An arginine on a helix of the target, a TonB C-terminal domain-containing protein from Weeksellaceae, places a positive charge among the largely nonpolar side chains of a site that extends onto neighbouring strands. The binder is a nanobody, numbered sequentially along its chain rather than by an antibody scheme. All structures and binding effects here are model predictions, and experiments might show otherwise.

Target sequence: MKKIYPLLFVFLGLFVSAQETPVKTDSIYTMVEENAEFPGGIIEFRKAITNGFDASKIRGSGSLSCEATFVIDREGKISDIQYTGNASLGKEIVRTLSTIKTRWRPAKINGEPVKFMFRFPITMNFQ

Starting nanobody: EVQLVESGGGVVQPGGSLRLSCVASRIDVRFYDMAWYRQTPGNQRDWLATIRFLGFKSYADSVKGRFTVSRDNAKNTVYLQMNSLRPEDTALYYCRDELYQYWGQGTLVTVSS

Predicted structure:
Amino acid sequence: MKKIYPLLFVFLGLFVSAQETPVKTDSIYTMVEENAEFPGGIIEFRKAITNGFDASKIRGSGSLSCEATFVIDREGKISDIQYTGNASLGKEIVRTLSTIKTRWRPAKINGEPVKFMFRFPITMNFQ
Amino acid sequence: EVQLVESGGGVVQPGGSLRLSCVASRIDVRFYDMAWYRQTPGNQRDWLATIRFLGFKSYADSVKGRFTVSRDNAKNTVYLQMNSLRPEDTALYYCRDELYQYWGQGTLVTVSS
């Protein structure tokens, strides 16, 4: 009972062509050349949120605010949905975003799909 | 084509009140950010108030506490309630959609004794 495993890690890099360095596919970008887009644009995104949003879950009065953030990946799927600010509003926005299954058009740099962090500030007035 | 039509302007004495209306067509104001601006001759249009998607309201310092923006989704209408009016509030008042930047034609408010 012996183990050797000669770990032959010959890392043969194949050359990419002599153009600028390829984008880093595991990086999350905040500035891009082509923005990520929801199909039908911001109005359709706002409709999707309104259709899923349950105002009866919000606690508090007056002006409540949060900022939701999420990653739109290279295939247009959203993940890593987080918020800062008012907790009941933020939790409901995060829940609502997680129910929207529509694929986004991904953001691009040099024609290449990249992961993009989308920021969505939201404020709601309660009376 | 988006159309915004303001109404409710007129002549009022200092300290008085007016409510302006902006009726929208071809957009649903529920999903837009809608704003009020005013303009005096020779000057740029000044932002006054915005009502955003989901109802957040913001105001310029010059009108805060005196003006209130609101929305009636069933009538597709945005309102500006103006209280404690002053002669310096005399202007042409416009509503605007902040996404595609369409303007109404304006409604004139004159505050004079």
């Amino acid at each position: 009972m012996k183990k050797i495993y000669p770990l032959l890690f010959v890392f043969l890099g194949l050359f990419v062509s002599a153009q600028e360095t390829p984008v880093k596919t595991d990086s999350i970008y905040t500035m891009v050349e082509e923005n990520a887009e929801f199909p039908g644009g911001i109005i359709e995104f706002r409709k999707a949120i309104t259709n899923g949003f349950d105002a009866s879950k919000i606690r508090g009065s007056g002006s409540l605010s949060c900022e939701a953030t999420f990653v739109i990946d290279r295939e247009g799927k959203i993940s890593d949905i987080q918020y800062t600010g008012n907790a009941s509003l933020g939790k409901e926005i995060v829940r609502t975003l997680s129910t929207i299954k529509t694929r986004w058009r991904p953001a691009k740099i040099n024609g290449e799909p990249v992961k993009f962090m989308f920021r969505f500030p939201i404020t709601m007035n309660f009376q | 084509e988006v159309q915004l039509v303001e109404s409710g302007g007129g002549v009022v004495q200092p300290g008085g009140s007016l409510r302006l209306s902006c009726v929208a067509s071809r957009i649903d104001v529920r999903f837009y950010d809608m704003a009020w601006y005013r303009q005096t001759p020779g000057n740029q249009r000044d932002w006054l108030a915005t009502i955003r998607f989901l109802g957040f309201k913001s105001y310029a310092d010059s009108v805060k506490g005196r003006f209130t923006v609101s929305r009636d989704n069933a009538k597709n209408t945005v309102y500006l309630q103006m209280n404690s009016l002053r002669p310096e509030d005399t202007a042409l008042y416009y509503c605007r959609d902040e996404l595609y930047q369409y303007w109404g034609q304006g409604t004139l408010v004159t505050v004079s004794s």

The arginine is the target's R46. In the starting complex it forms a salt bridge with the binder's D33 and a hydrogen bond with the backbone of F31, both in CDR1. Binder F31 also rests against target I43, K47 and T50, while Y32 and the CDR3 residue L99 meet I43. In CDR2, F53 lies against target R46, I49 and F120, L54 against I122 and F56 against T123, and the backbone of G55 hydrogen-bonds to N125. Each step makes substitutions in the incumbent, the best design so far, and is judged against it.

In step 1, F31->I + L54->H probably leaves the modelled binder holding the target far less tightly. The substitutions remove an aromatic ring from the target helix and put a polar ring where leucine met target I122. Either could be costly, but the variant has no reliable pose from which to read new contacts.

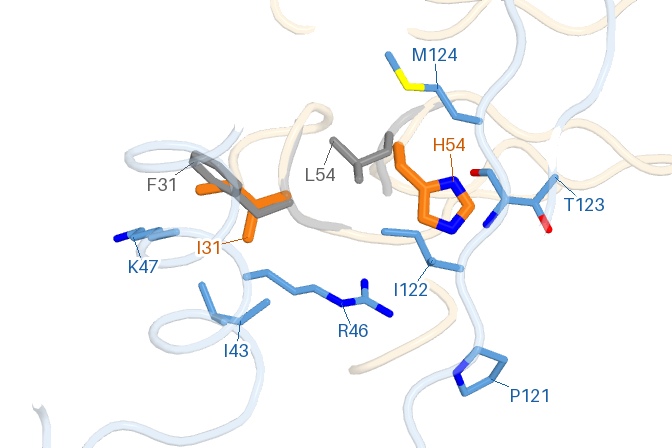
F31->I + L54->H laid onto the earlier pose near target I43, R46, K47 and I122, with old side chains gray, new ones orange and target residues blue. Each close-up shows one of several predicted models, with close polar atoms joined by dashes; the description keeps to bonds found in a majority of the models.

In simulations of the complex, step 2, F31->Q + L54->G + L99->Y, is predicted to bind much less favorably than the incumbent. Position 31 turns polar, 54 loses its side chain, and a larger ring replaces the leucine beside target I43. Again the placement is uncertain, so the loss cannot be traced to particular contacts.

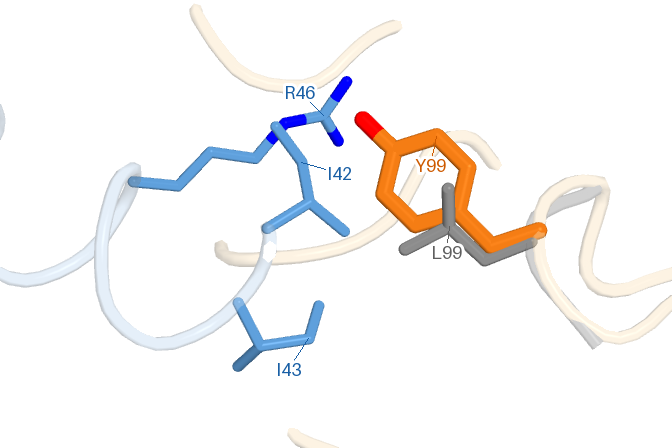
L99->Y laid onto the earlier pose, with target I42, I43 and R46.

With F31->Y + F56->L + L99->N in step 3, the modelled complex seems more tightly bound, and this variant becomes the incumbent. Y31 keeps the backbone bond to target R46 and lies along R46, K47 and T50, leaving I43. L56 still covers target T123, while N99 only grazes I43 and R46. As the pose shifts, binder F53 loses target F120, but L54 gains a backbone-to-backbone hydrogen bond with N125. That pairing may explain the gain, though no single substitution can be credited.

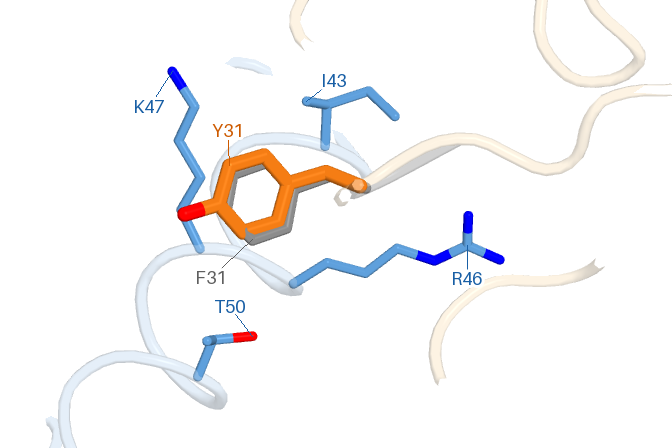
F31->Y with target I43, R46, K47 and T50, the old binder laid onto the new pose.

The predicted interface for step 4, R52->M + L54->Y + Y59->W, is likely far worse than the incumbent's. Binder R52 and Y59 had no lasting target contact, whereas L54 lay against target I122 and M124. Tyrosine may fit poorly there, but the model settles on no pose that could confirm it.

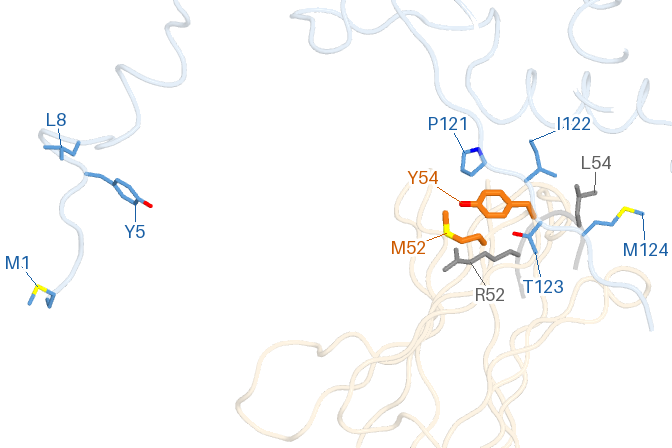
L54->Y + R52->M, with target residues including I122, T123 and M124.

For step 5, F53->W + Y59->F, the computed outcome is positive for binding, and both substitutions are carried forward. F53 had been left touching only target R46. With a shift in pose, W53 reaches I49 and F120 too and hydrogen-bonds to T50, although binder Y31 no longer packs against R46. Position 59 remains off the interface, so the larger indole, spanning helix and strand, is the likelier contributor.

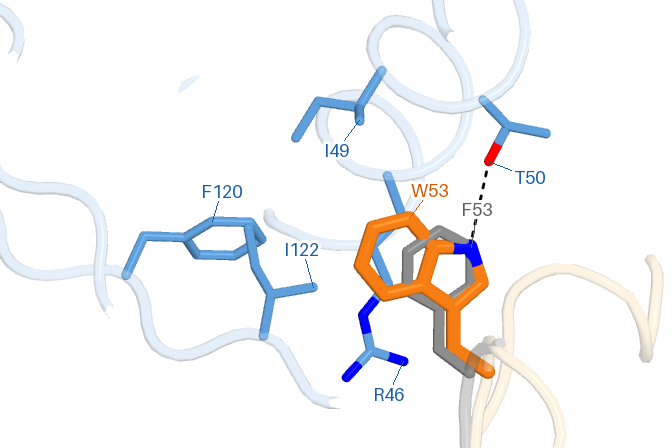
F53->W with target R46, I49, T50, F120 and I122.

Step 6, D33->N + G55->R + Y100->P, probably leaves the binder much more weakly bound in the model. Neutral N33 gives up the salt bridge to target R46, R55 loses glycine's backbone bond to N125, and P100 abandons the contact that Y100 made with I43. In the shifted pose binder E98 pairs with R46 instead, apparently without making up for losses in every CDR.

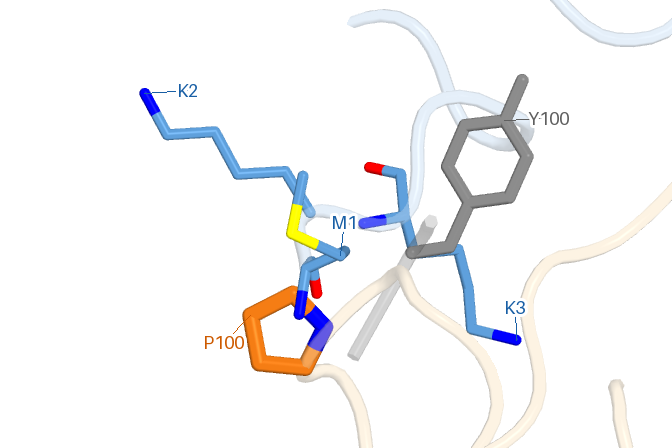
Y100->P with target M1, K2 and K3, the old binder laid onto the new pose.

The step 7 variant, R52->L + W53->F + N99->L, is expected from simulations to bind far less favorably than the incumbent. F53 keeps target R46 and F120 but loses I49 and the bond to T50, and L52 merely brushes T123. L99 adds target I42 to its contact with I43, yet binder Y100 leaves I43, and L54 loses both M124 and its pairing with N125. The added nonpolar contact seems a poor trade.

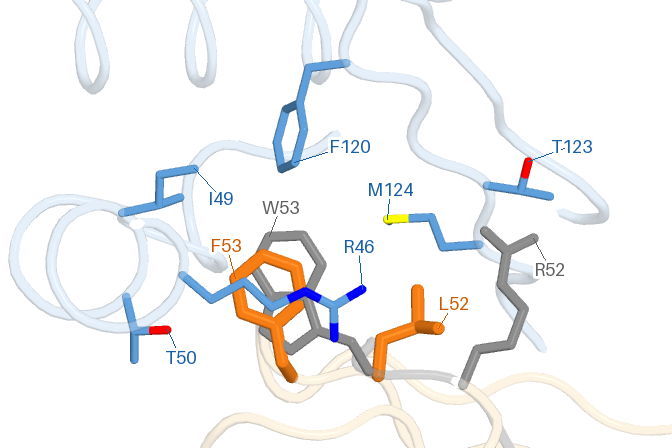
W53->F + R52->L with target R46, I49, T50, F120 and T123.

With Y31->H + L56->M + Y100->F in step 8, the predicted complex seems far looser. The original side chains lay against target K47 and T50, T123, and I43, respectively. The replacements look conservative, but no dependable pose emerges, and contacts cannot explain the result.

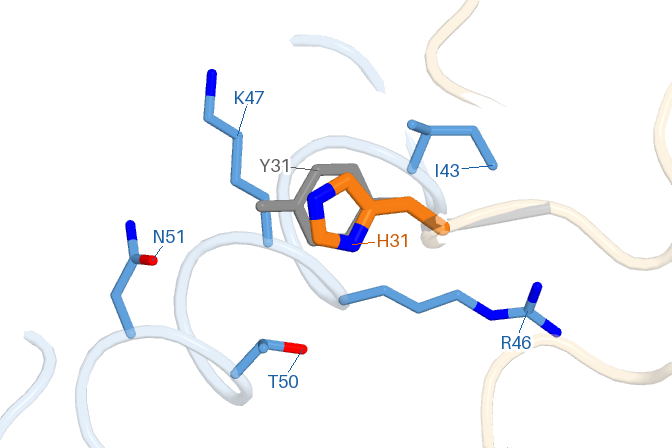
Y31->H laid onto the earlier pose, with target I43, R46, K47 and T50.

The modelled interface for step 9, Y31->W + W53->Y + N99->D, is likely much poorer than the incumbent's. W31 covers more of the target helix, and D99 forms a salt bridge with R46. However, Y53 loses target I49 and the bond to T50, and binder L54 no longer pairs with N125. Extra contacts on the helix apparently do not offset a diminished hold by CDR2.

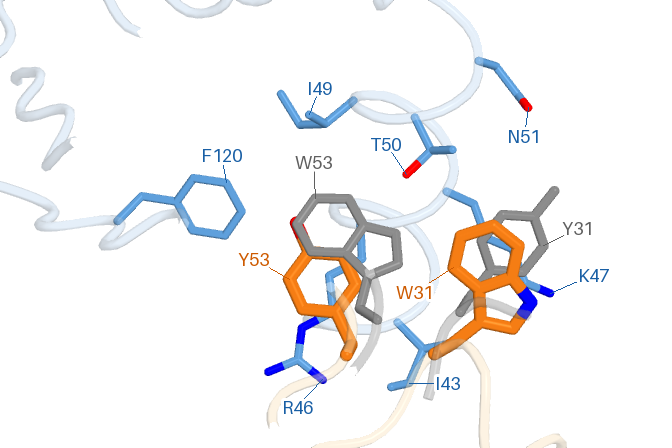
Y31->W + W53->Y with target I43, R46, K47, I49, T50 and F120.

The computed outcome of step 10, G55->F + K57->Q, is negative for binding. F55 only skims target N125, to which the glycine backbone was hydrogen-bonded, and position 57 trades a marginal contact with Q127 for one with N125. Glycine can adopt backbone angles that other residues resist, which may be what this bond requires.

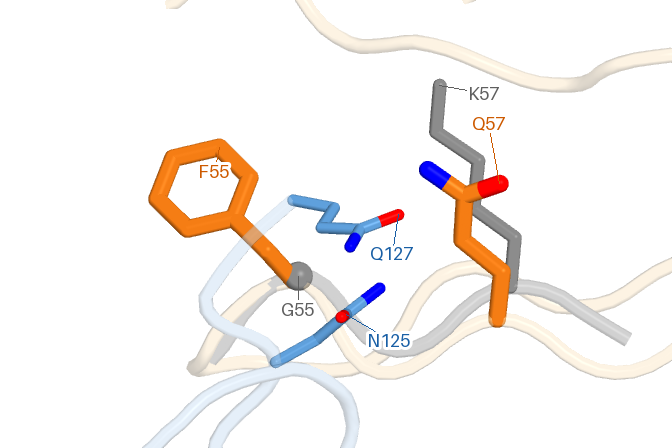
G55->F + K57->Q with target N125 and Q127.

In step 11, Y31->W + L54->N probably leaves a far weaker predicted hold on the target. The binder adopts a different pose, in which W31 retains the backbone bond to target R46 but meets I43 instead of K47 and T50. N54 loses both M124 and the pairing with N125, suggesting that leucine's nonpolar packing helps keep that backbone in place.

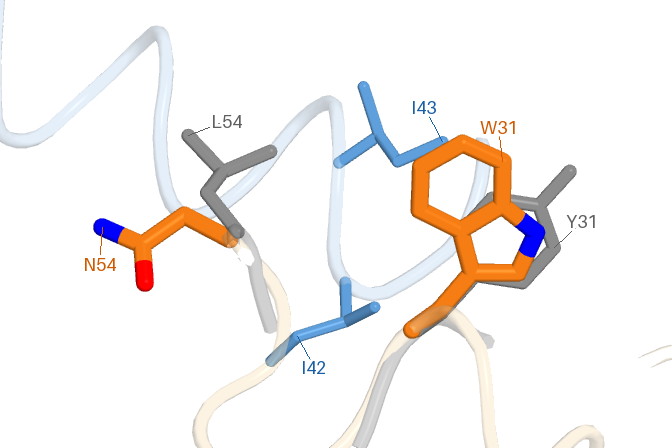
Y31->W + L54->N with target I42 and I43, the old binder laid onto the new pose.

Simulations of step 12, Y31->F + L54->V + L56->Q, predict much less favorable binding than the incumbent's. Position 31 loses its hydroxyl, the side chain against target M124 shortens, and the one over T123 turns polar. With no trustworthy pose, these effects cannot be separated.

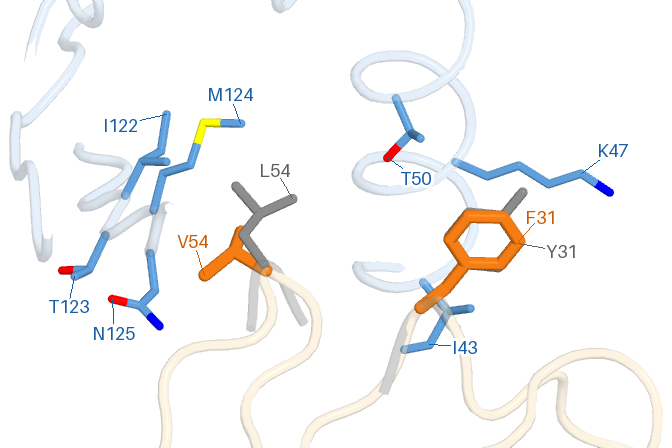
Y31->F + L54->V laid onto the earlier pose, with target K47, T50, I122, M124 and N125.

With R52->H + G55->M in step 13, the computed complex seems more loosely bound. Position 52 makes no stable contact before or after. M55, like the earlier replacements for glycine, forfeits the backbone bond to target N125, and binder W53 also loses its bond to T50.

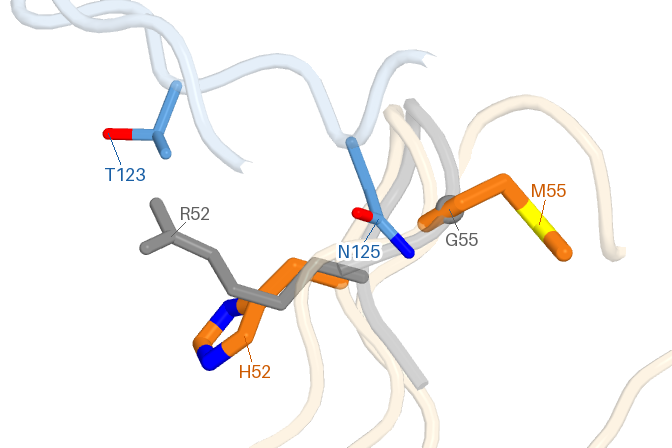
G55->M + R52->H with target T123 and N125.

The predicted interface for step 14, Y32->H + L56->H, is likely better than the incumbent's, and this variant takes its place. H32 meets target I43 as tyrosine did. H56 stays on target T123 and adds a hydrogen bond to S63, which leucine cannot make, so a polar ring plausibly suits these hydroxyl-bearing residues. Binder N99 also gains a hydrogen bond to target R46. W53 loses its bond to T50, which therefore appears dispensable.

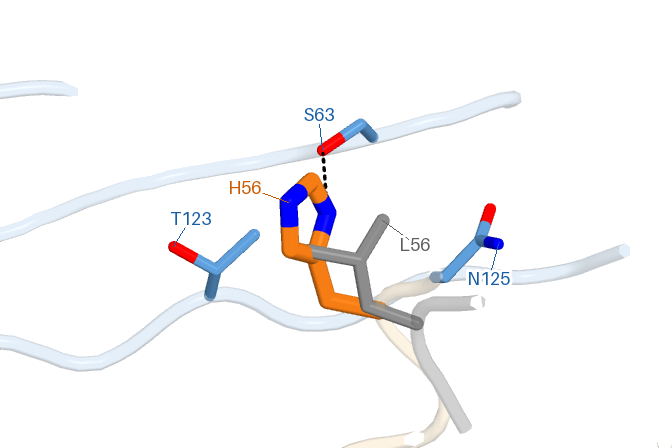
L56->H with target S63, T123 and N125.

For step 15, R52->D + F59->Y, the computed outcome is strongly negative for binding. In the incumbent, binder R52 sits near the like charge of target R46, so an acid might be expected to help. Instead the pose changes, and neither D52 nor Y59 holds any target contact. R52 may support its own loop, but the contacts do not establish a cause.

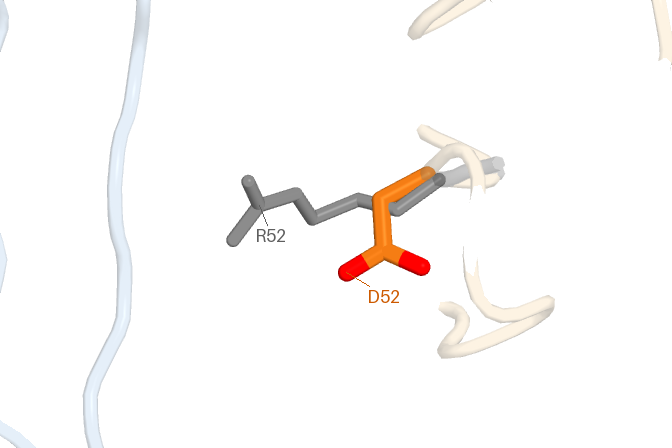
R52->D, the old binder laid onto the new pose, with no target residue close enough to be drawn.

Step 16, F59->Y + N99->L, probably leaves the modelled binder less tightly bound. Y59 stays clear of the target, while L99 keeps target I43 and gains I42 at the cost of the hydrogen bond to R46. Binder Y31 picks up I43 and H56 picks up M124, but Y100 leaves I43 and L54 loses its pairing with N125. Both losses also accompanied L99 in step 7, hinting that this CDR3 position influences how CDR2 sits.

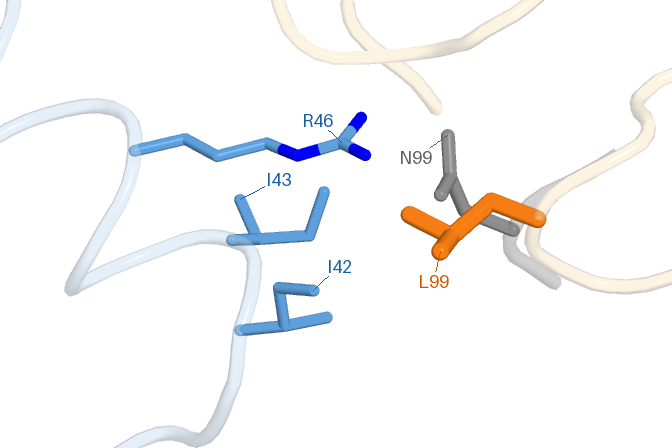
N99->L with target I42, I43 and R46.

The step 17 variant, H56->L + F59->Y + N99->L, is predicted to bind less favorably than the incumbent. L56 spreads over target S63, T123, M124 and N125 but cannot hydrogen-bond to S63. L99 behaves as before, and the same contacts of binder L54 and Y100 disappear. Since the other substitutions already fall short without it, the cost of H56->L itself is unclear.

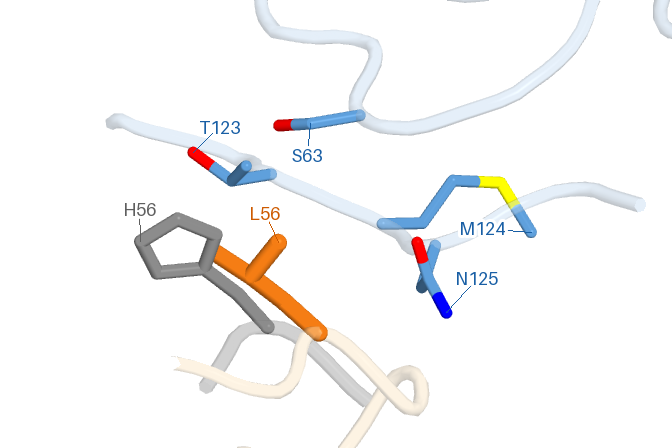
H56->L with target S63, T123, M124 and N125.

With W53->F + F59->Y in step 18, the predicted complex seems far more loosely bound. The incumbent's W53 lies against target R46, I49, F120 and I122, whereas F53 retains only R46. Binder R52 moves away from that arginine, to no evident benefit. As Y59 still makes no lasting contact, the lost nonpolar packing is the most plausible cause.

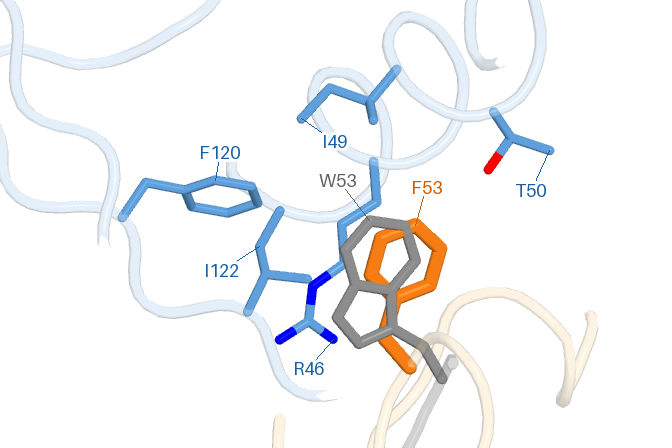
W53->F with target R46, I49, T50, F120 and I122.

The modelled interface for step 19, H32->F + G55->S, is likely far worse than the incumbent's. The binder takes a different pose, with F32 against target I42 rather than I43 and S55 out of contact. Even a small side chain at 55 thus comes with loss of the bond to target N125, although F32 may share responsibility.

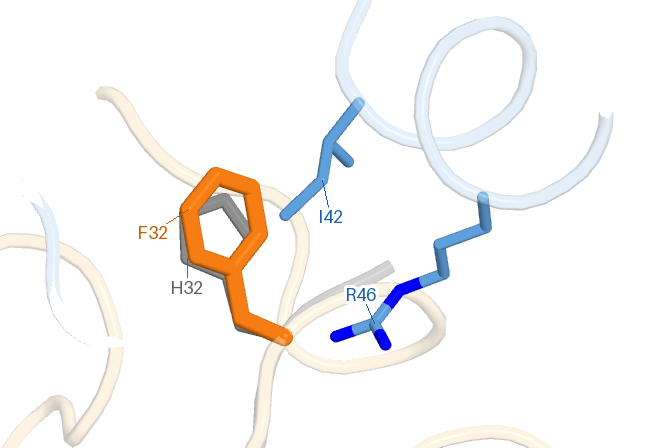
H32->F with target I42 and R46, the old binder laid onto the new pose.

The best design overall is that of step 14, which differs from the start by F31->Y + Y32->H + F53->W + F56->H + Y59->F + L99->N. Its interface is confidently modelled, and it is predicted to bind far better than the starting nanobody.

Final nanobody: EVQLVESGGGVVQPGGSLRLSCVASRIDVRYHDMAWYRQTPGNQRDWLATIRWLGHKSFADSVKGRFTVSRDNAKNTVYLQMNSLRPEDTALYYCRDENYQYWGQGTLVTVSS

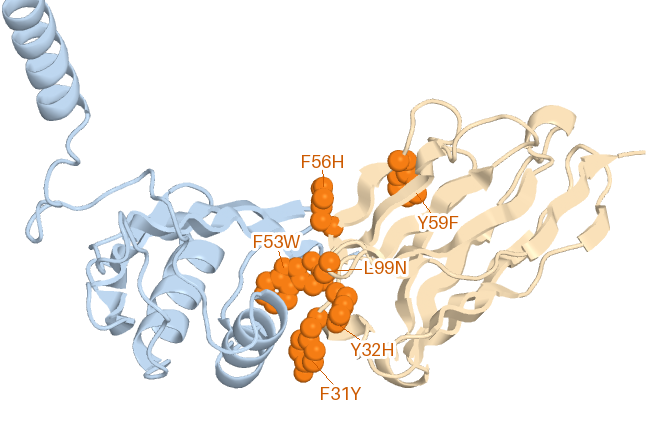
The final complex, target pale blue and binder pale orange, with side chains that differ from the start as orange spheres.

The predictions favor a binder that holds the target's helix and strands together. On the helix, target R46 is met by an acid at binder position 33, the backbone of 31 and a neutral amide at 99. Tyrosine at 31 covers target K47 and T50, while H32, N99 and Y100 gather around I43. Tryptophan is preferred at 53, where it reaches from target R46 and I49 to F120 and I122. Along the strands, the favored residues are leucine at 54 against target I122 and M124, glycine at 55, and histidine at 56 for S63 and T123, with the backbones of 54 and 55 bonded to N125.

The same predictions argue against a smaller ring at 53, any of the tested replacements for L54 or G55, and a return to leucine at 99. Variants that change R52 or reverse F59 also fare worse, for reasons their contacts leave open. Because substitutions always come in groups, these preferences are inferences, but a recurring one is that extra contact with the helix does not repay the loss of backbone hydrogen bonding to target N125.